A minibinder against a DinB-like domain-containing protein from Bacillales

The binder covered a surface formed by two helical stretches and a long loop of its target, a DinB-like domain-containing protein from Bacillales. Aromatic side chains lay there among arginines, lysines and a few acidic residues. The 63-residue binder met this surface mainly with its first helix. All structures and binding effects described here were model predictions, and experiments might show otherwise.

Target sequence: MNTKEILLLQLSACHTQNTWFVSLINSINGLTEEQAIWKPNETTNSIVEITNHLIYYNQRFLNRFKDIKNAKVTENNTFRSVEGRNWDATVKQINEIMSEWNKAVKEADEKKLDNWASEIAHLTIHTTYHTGQILYIRKLQGSWNSEEGVRG

Starting binder sequence: SNMTKSQQIFQLMMEILDVIYMIRNKKQAMEDSSSADDEAELRALFRELESLIEQLIAVLKSQ

Computed backbone of the complex, before any changes:
Amino acid sequence: MNTKEILLLQLSACHTQNTWFVSLINSINGLTEEQAIWKPNETTNSIVEITNHLIYYNQRFLNRFKDIKNAKVTENNTFRSVEGRNWDATVKQINEIMSEWNKAVKEADEKKLDNWASEIAHLTIHTTYHTGQILYIRKLQGSWNSEEGVRG
Amino acid sequence: SNMTKSQQIFQLMMEILDVIYMIRNKKQAMEDSSSADDEAELRALFRELESLIEQLIAVLKSQ
Repeated sequence: MNTKEILLLQLSACHTQNTWFVSLINSINGLTEEQAIWKPNETTNSIVEITNHLIYYNQRFLNRFKDIKNAKVTENNTFRSVEGRNWDATVKQINEIMSEWNKAVKEADEKKLDNWASEIAHLTIHTTYHTGQILYIRKLQGSWNSEEGVRG
Repeated sequence: SNMTKSQQIFQLMMEILDVIYMIRNKKQAMEDSSSADDEAELRALFRELESLIEQLIAVLKSQ
């Protein structure tokens, strides 16, 4: 299995395909806006805040990979809600970014992927880490259907 | 909107990283051959990096 195949496996596992753990899309499927903004306490990020954080880093690194200039940001709290973006738009945006990552890796030459393998691998691990937090919040609020999970 | 010192530092650090990745990508693209335009672009990226570092130092020294 070469670098490209390994990275595509990791992108699939973190985004769309349940493997040994639940993927991001399956962790957020079926959530309402009320469930997404819910916080267990004042110091715990909500699911929408965690998803905003994933949007921030996945988009910024995608732009760096593609030599696209990143927009300036006035907020250093990467979890903070974006004005005018509801939950449905947030879900659409993270799914578009992760799909663009898959396309970008498929189209990249092997030399570029060897140079970026550490960053891309770390980004997929980071996404999976936060997916685990999303699932735990859903379990706390009672919105997780165990039949959508992974057996083991 | 007015940024705090902490927000300014964060934004400048992220911009510095953006330019570092651009430099890394450009140097890799130039490994087999380079033009005068490629070399000029690389120099421009290093000048941008220097400018961002100077701005960061200025923010760090401000009250």

At the outset, binder positions 3 to 11 lay mostly along the target loop from K72 to T78. Positions 14 to 25 faced the region around target R60, R64 and W116, and positions 28 and 31 reached target K111. Each variant was made from the best design so far, called the working design, and compared with it.

The first variant, M to F at position 22, was expected to strengthen the complex. Methionine, on the first helix, had only grazed target D67, whereas phenylalanine packed against R64, D67 and I68. Binder M14 and D18 also gained contacts with target R64. The rigid ring may have settled better against the start of the loop. This variant became the working design.

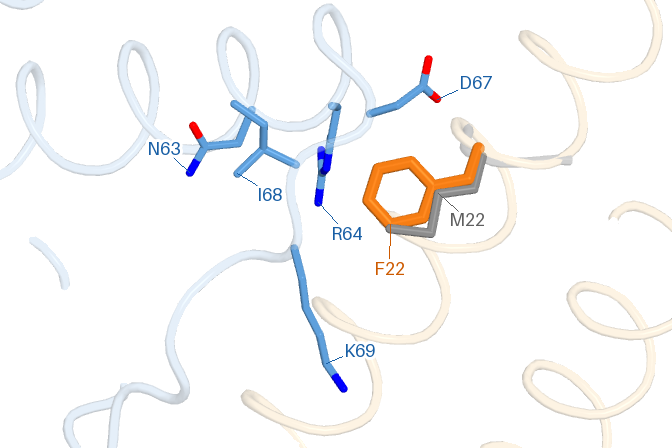
M to F at position 22 near target R64, D67 and I68, with the old side chain gray, the new one orange and target residues blue. Throughout, dashed lines are the polar contacts of just the one model drawn; the description keeps to bonds found in a majority of the models.

Combining F to S at position 22 with R to K at position 24 rendered the binder far less potent in the prediction. The mutations removed the ring just introduced and altered the residue that formed a salt bridge with target E119. No reliable bound arrangement emerged, so the loss could not be traced to either. Both were discarded.

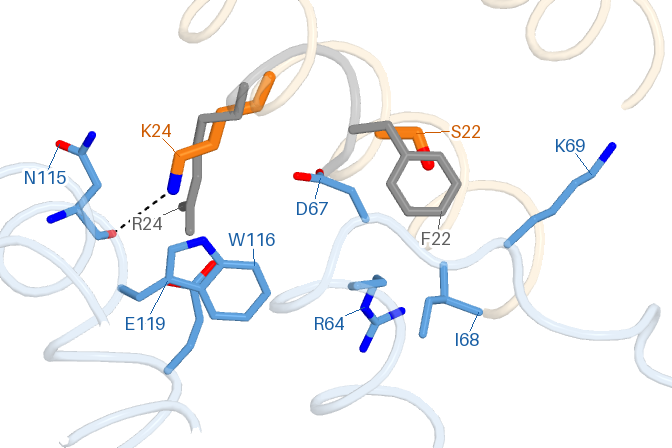
F to S at position 22 and R to K at position 24, with target R64, D67, I68 and E119.

Y to F at position 21 was modeled next and appeared to leave binding essentially unaffected. Both rings packed against target F61, R64, W116 and E119, suggesting that the hydroxyl added little. Binder Q28 lost a hydrogen bond to the target K111 backbone without evident cost. Tyrosine was retained.

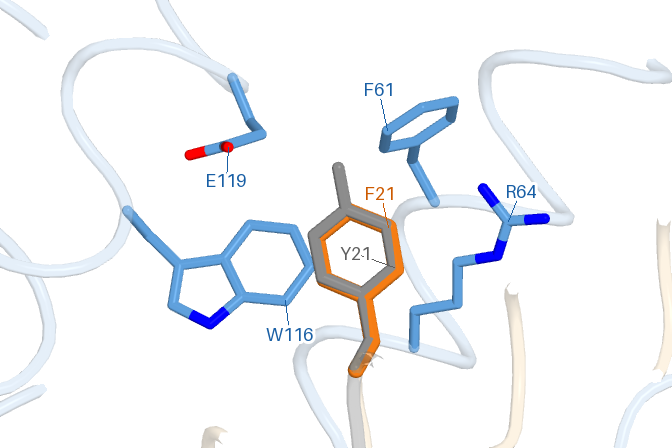
Y to F at position 21, with target F61, R64, W116 and E119.

After M to E at position 14 and A to K at position 29, the binder showed a predicted gain in affinity. Methionine had packed on target Y56 and R60. Glutamate kept the R60 packing, hydrogen-bonded to Y56 and formed salt bridges with R60 and R64, while binder D18 gave up its own bridge to R60. Farther along the helix, lysine paired with target D67, where alanine had made no lasting contact. Both mutations supplied complementary charge, and their contributions could not be separated. Both entered the working design.

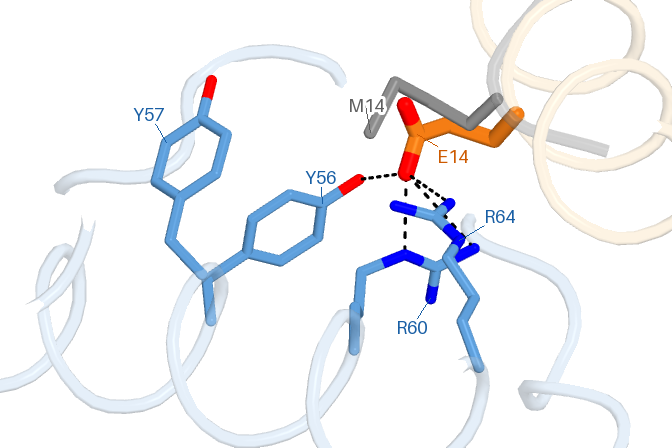
M to E at position 14, with target Y56, R60 and R64.

With R to K at position 24 and Q to L at position 28, predicted binding persisted about unchanged. Lysine preserved arginine's salt bridge to target E119 and its hydrogen bond to the N115 backbone. Leucine packed on target K111 and N115 as glutamine had, and added K112. The substitutes apparently did much the same work, and neither was adopted.

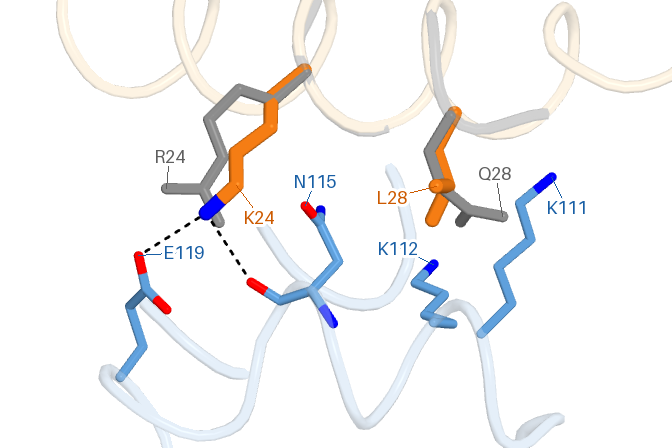
Q to L at position 28 and R to K at position 24, with target K111, K112, N115 and E119.

Y to V at position 21 was expected to weaken the complex. Valine still touched target R64 and W116 but lost tyrosine's contacts with F61 and E119, and binder R24 lost its hydrogen bond to target N115. A short, branched side chain probably could not span the space that the ring had filled. The mutation was rejected.

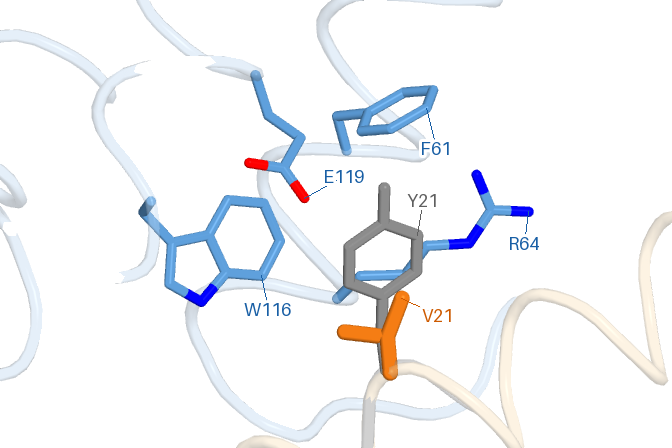
Y to V at position 21, with target F61, R64, W116 and E119.

Q to V at position 7 together with F to S at position 22 made the binder neither more nor less potent, as modeled. Valine packed on target E75 in place of glutamine's hydrogen bond to the T74 backbone. Serine only brushed target D67, whereas phenylalanine in this working design packed on D67, I68 and K69. Binder D18 lost contacts with target N70 but regained its bridge to R60, perhaps in partial compensation. Neither mutation was kept.

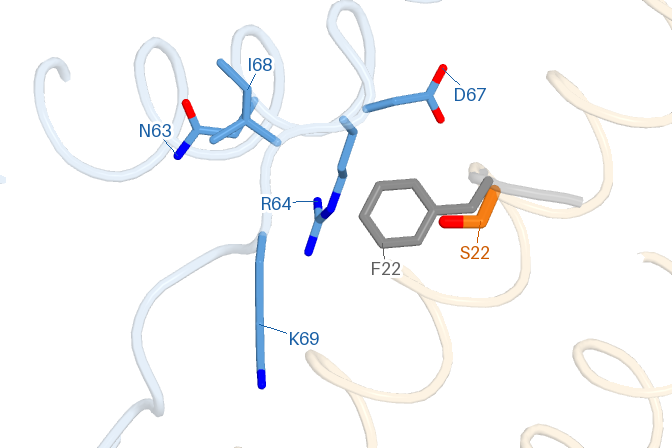
F to S at position 22, with target D67, I68 and K69.

Modeled alone, Q to V at position 7 appeared to have little effect on binding. Valine packed on target T74 and E75, while the hydrogen bonds from binder Q7 and Q11 to the loop backbone disappeared. Those bonds seemed replaceable by modest packing. Glutamine stayed.

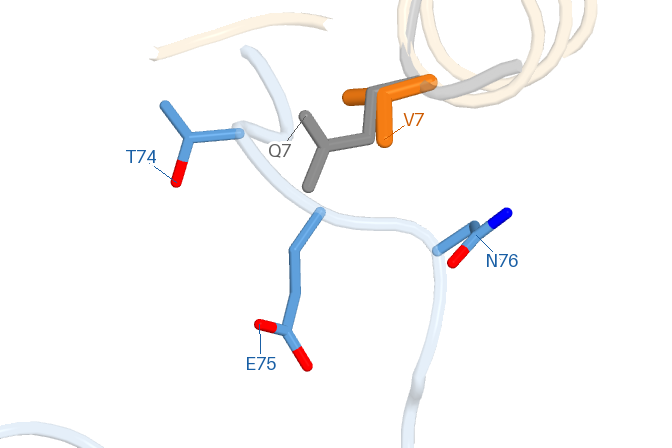
Q to V at position 7, with target T74, E75 and N76.

After Q to R at position 8 and K to T at position 26, predicted affinity was on a par with the working design. Neither helical position engaged the target steadily before or after, which probably explained the indifference. The salt bridge from binder K29 to target D67 vanished, and one from binder E31 to target K111 appeared. The mutations were not carried forward.

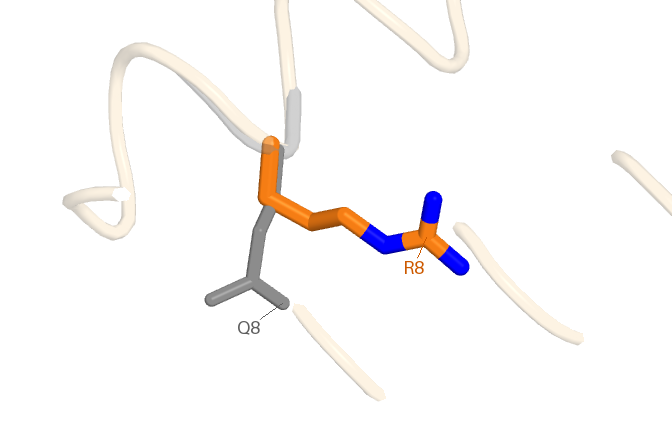
Q to R at position 8, with no target residue close enough to be drawn.

When Q to R at position 11 and D to G at position 32 were applied, modeled binding held roughly steady. Arginine kept the packing on target K72 and V73 but lost the backbone hydrogen bond and brought positive charge close to K72. Glycine, in the binder's loop, gave up a salt bridge to target K111. Binder E31 took over that pairing, possibly offsetting the loss. The working design was unchanged.

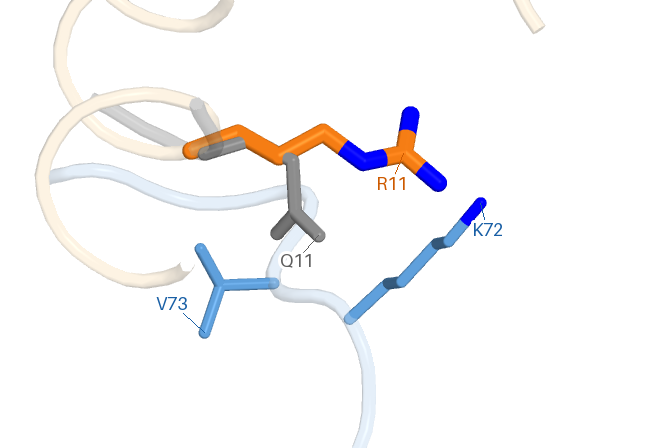
Q to R at position 11, with target K72 and V73.

S to T at position 6 with D to I at position 18 was expected to weaken the complex severely. Serine had hydrogen-bonded to target N76, while aspartate had bridged to R64 and hydrogen-bonded to both the backbone and side chain of N70. The variant could not be placed with confidence. Isoleucine can make none of those polar side-chain bonds, making it the likelier cause, although it was not tested alone. Both mutations were dropped.

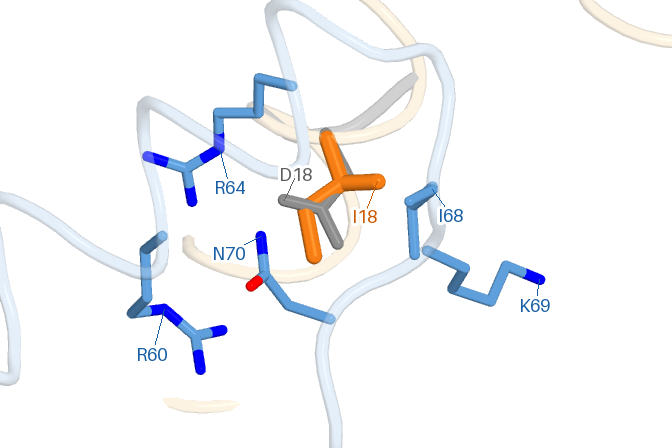
D to I at position 18, laid onto the earlier design's pose, with target R60, R64 and N70.

E to Q at position 14 plus R to M at position 24 left the binder much less potent by prediction. Each mutation removed a charge that had been paired, the first with target R60 and R64 and the second with E119. The binding mode became uncertain. Lost charge complementarity was a plausible reason, but the share of each position was unknown. The pair was rejected.

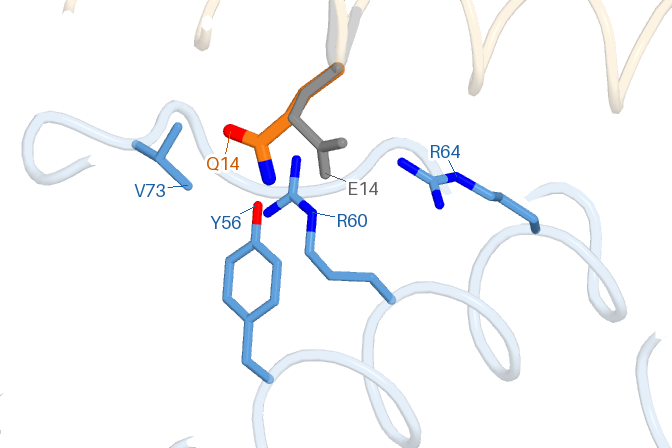
E to Q at position 14, laid onto the earlier design's pose, with target Y56, R60 and R64.

R to K at position 24, modeled by itself, appeared to leave binding much as it was. Lysine again held the salt bridge to target E119 and the hydrogen bond to the N115 backbone, and it also packed on N115. Either long, positive side chain seemed adequate, and arginine remained.

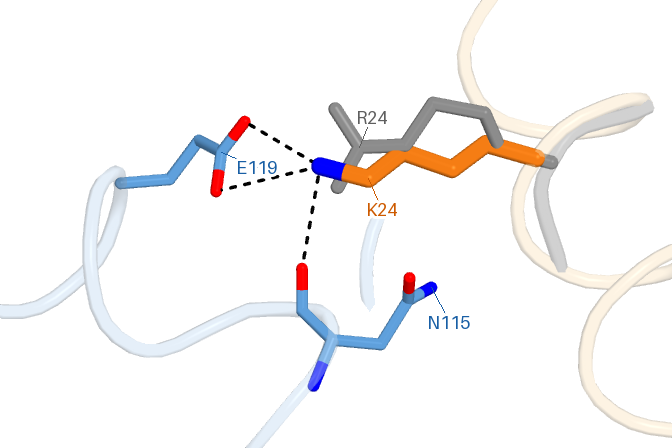
R to K at position 24, with target N115 and E119.

After F to S at position 22 alone, the binder showed predicted parity with the working design. Packing on target I68 and K69 was lost and D67 was scarcely touched, while binder D18 again bridged to target R60. Both mutations of the second variant were thus tolerated singly. Its large loss may have reflected their combination or the earlier absence of binder E14 and K29; the contacts did not settle this. Phenylalanine was retained.

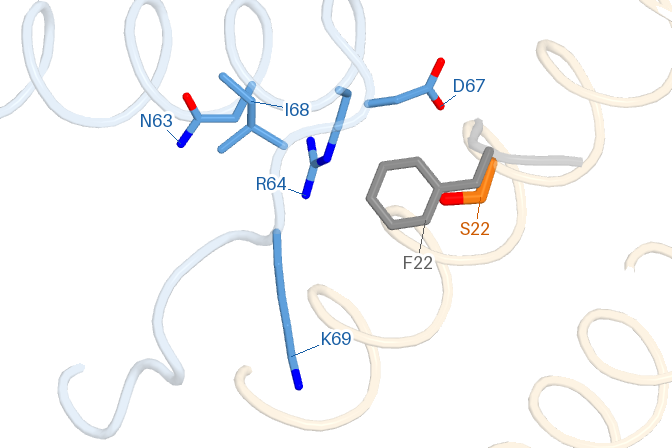
F to S at position 22, with target R64, D67, I68 and K69.

With D to N at position 18 and F to W at position 22 applied, computed binding weakened sharply. Asparagine hydrogen-bonded to target R64 and N70 but lacked aspartate's salt bridge and its bond to the N70 backbone. Tryptophan packed only on target D67, and binder E48 lost its bridge to target K69. Since serine had been tolerated at position 22 in this working design, lost packing seemed an insufficient explanation. The missing charge, the bulkier ring or both may have been responsible. Neither mutation was kept.

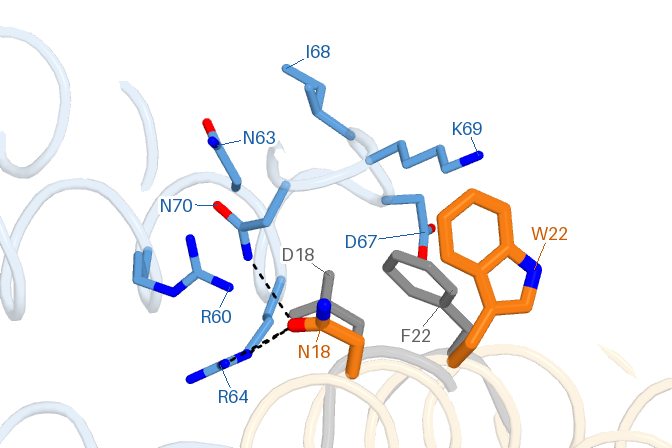
D to N at position 18 and F to W at position 22, with target R64, D67, I68, K69 and N70.

R to Y at position 24 was expected to weaken the complex. Tyrosine kept the hydrogen bond to the target N115 backbone and packed on that residue, but formed no salt bridge with E119. Set beside the tolerated lysine, this pointed to positive charge as the useful property. Arginine stayed.

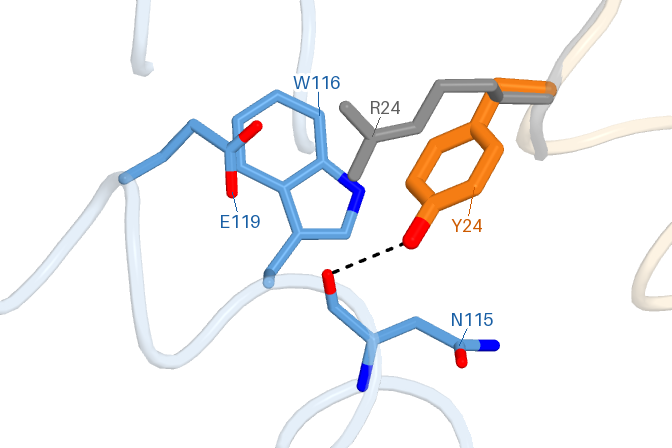
R to Y at position 24, with target N115 and E119.

Y to F at position 21, now in the working design carrying E14 and K29, made the binder neither more nor less potent in the model. Phenylalanine lost tyrosine's hydrogen bond to target E119 but preserved all its packing, again suggesting that the ring mattered more than the hydroxyl. It was not adopted.

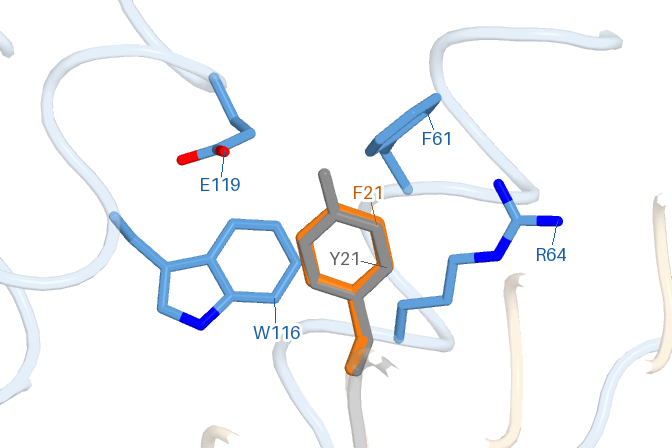
Y to F at position 21, with target F61, R64, W116 and E119.

Q to M at position 7 was modeled with Y to I at position 21, and the pair appeared to impair binding. Methionine exchanged a backbone hydrogen bond for packing on target T74, E75 and N76. Isoleucine reached only target R64 and W116, and binder R24 lost its bond to N115. The resemblance to valine at position 21 implicated the missing ring, though neither mutation was isolated. Both were discarded.

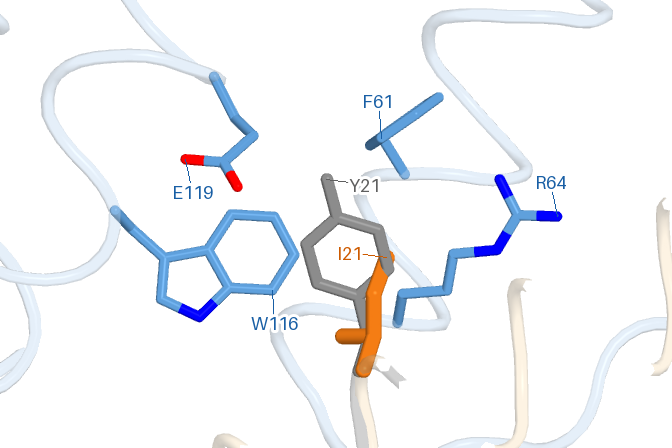
Y to I at position 21, with target F61, R64, W116 and E119.

After F to N at position 10 and Q to D at position 28, predicted affinity stayed about level. Asparagine gave up phenylalanine's packing on target Y56 and V73 but hydrogen-bonded to N76, while binder E14 gained contact with V73. Aspartate still packed on target K111 but no longer on N115. These rearrangements may have balanced out, and neither mutation was kept.

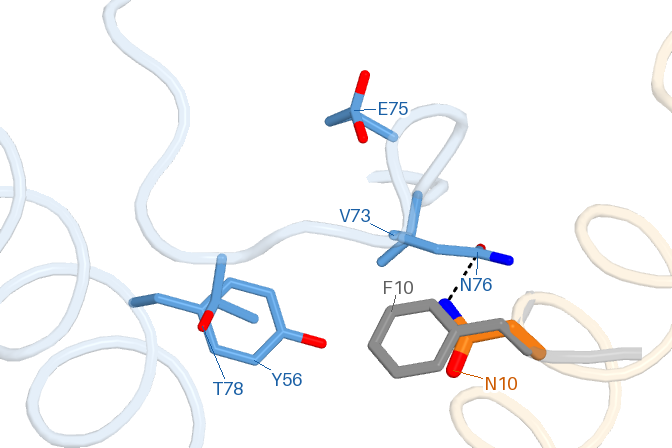
F to N at position 10, with target Y56, V73 and N76.

The best design overall was the fourth variant, which carried M to E at position 14, M to F at position 22 and A to K at position 29. It was predicted to bind far better than the starting design, with a confidently modeled interface.

Final binder sequence: SNMTKSQQIFQLMEEILDVIYFIRNKKQKMEDSSSADDEAELRALFRELESLIEQLIAVLKSQ

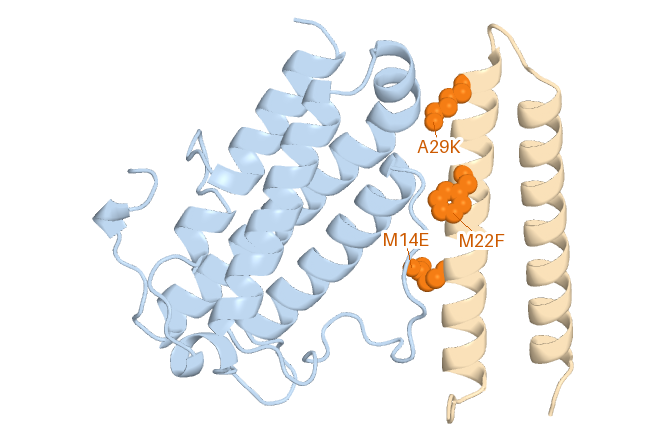
The whole final complex, with the target pale blue, the binder pale orange and side chains that differ from the start as orange spheres.

For this target, the predictions favored an aromatic ring flanked by complementary charges along one helix. Binder position 21 needed tyrosine or phenylalanine against target F61, R64, W116 and E119, and position 24 needed arginine or lysine opposite E119. Glutamate at position 14 and aspartate at position 18 were favored facing target R60, R64 and N70, although that evidence came from paired mutations. Phenylalanine at position 22 helped initially but was replaceable by serine once E14 and K29 were present. Lysine at position 29 suited target D67, though its salt bridge could lapse without evident cost. Positions 7, 8, 10, 11, 26, 28 and 32 tolerated the substitutions tried. The predictions argued against branched aliphatic residues at position 21, against removing the charge at position 24 and, less certainly, against neutralizing position 14 or 18.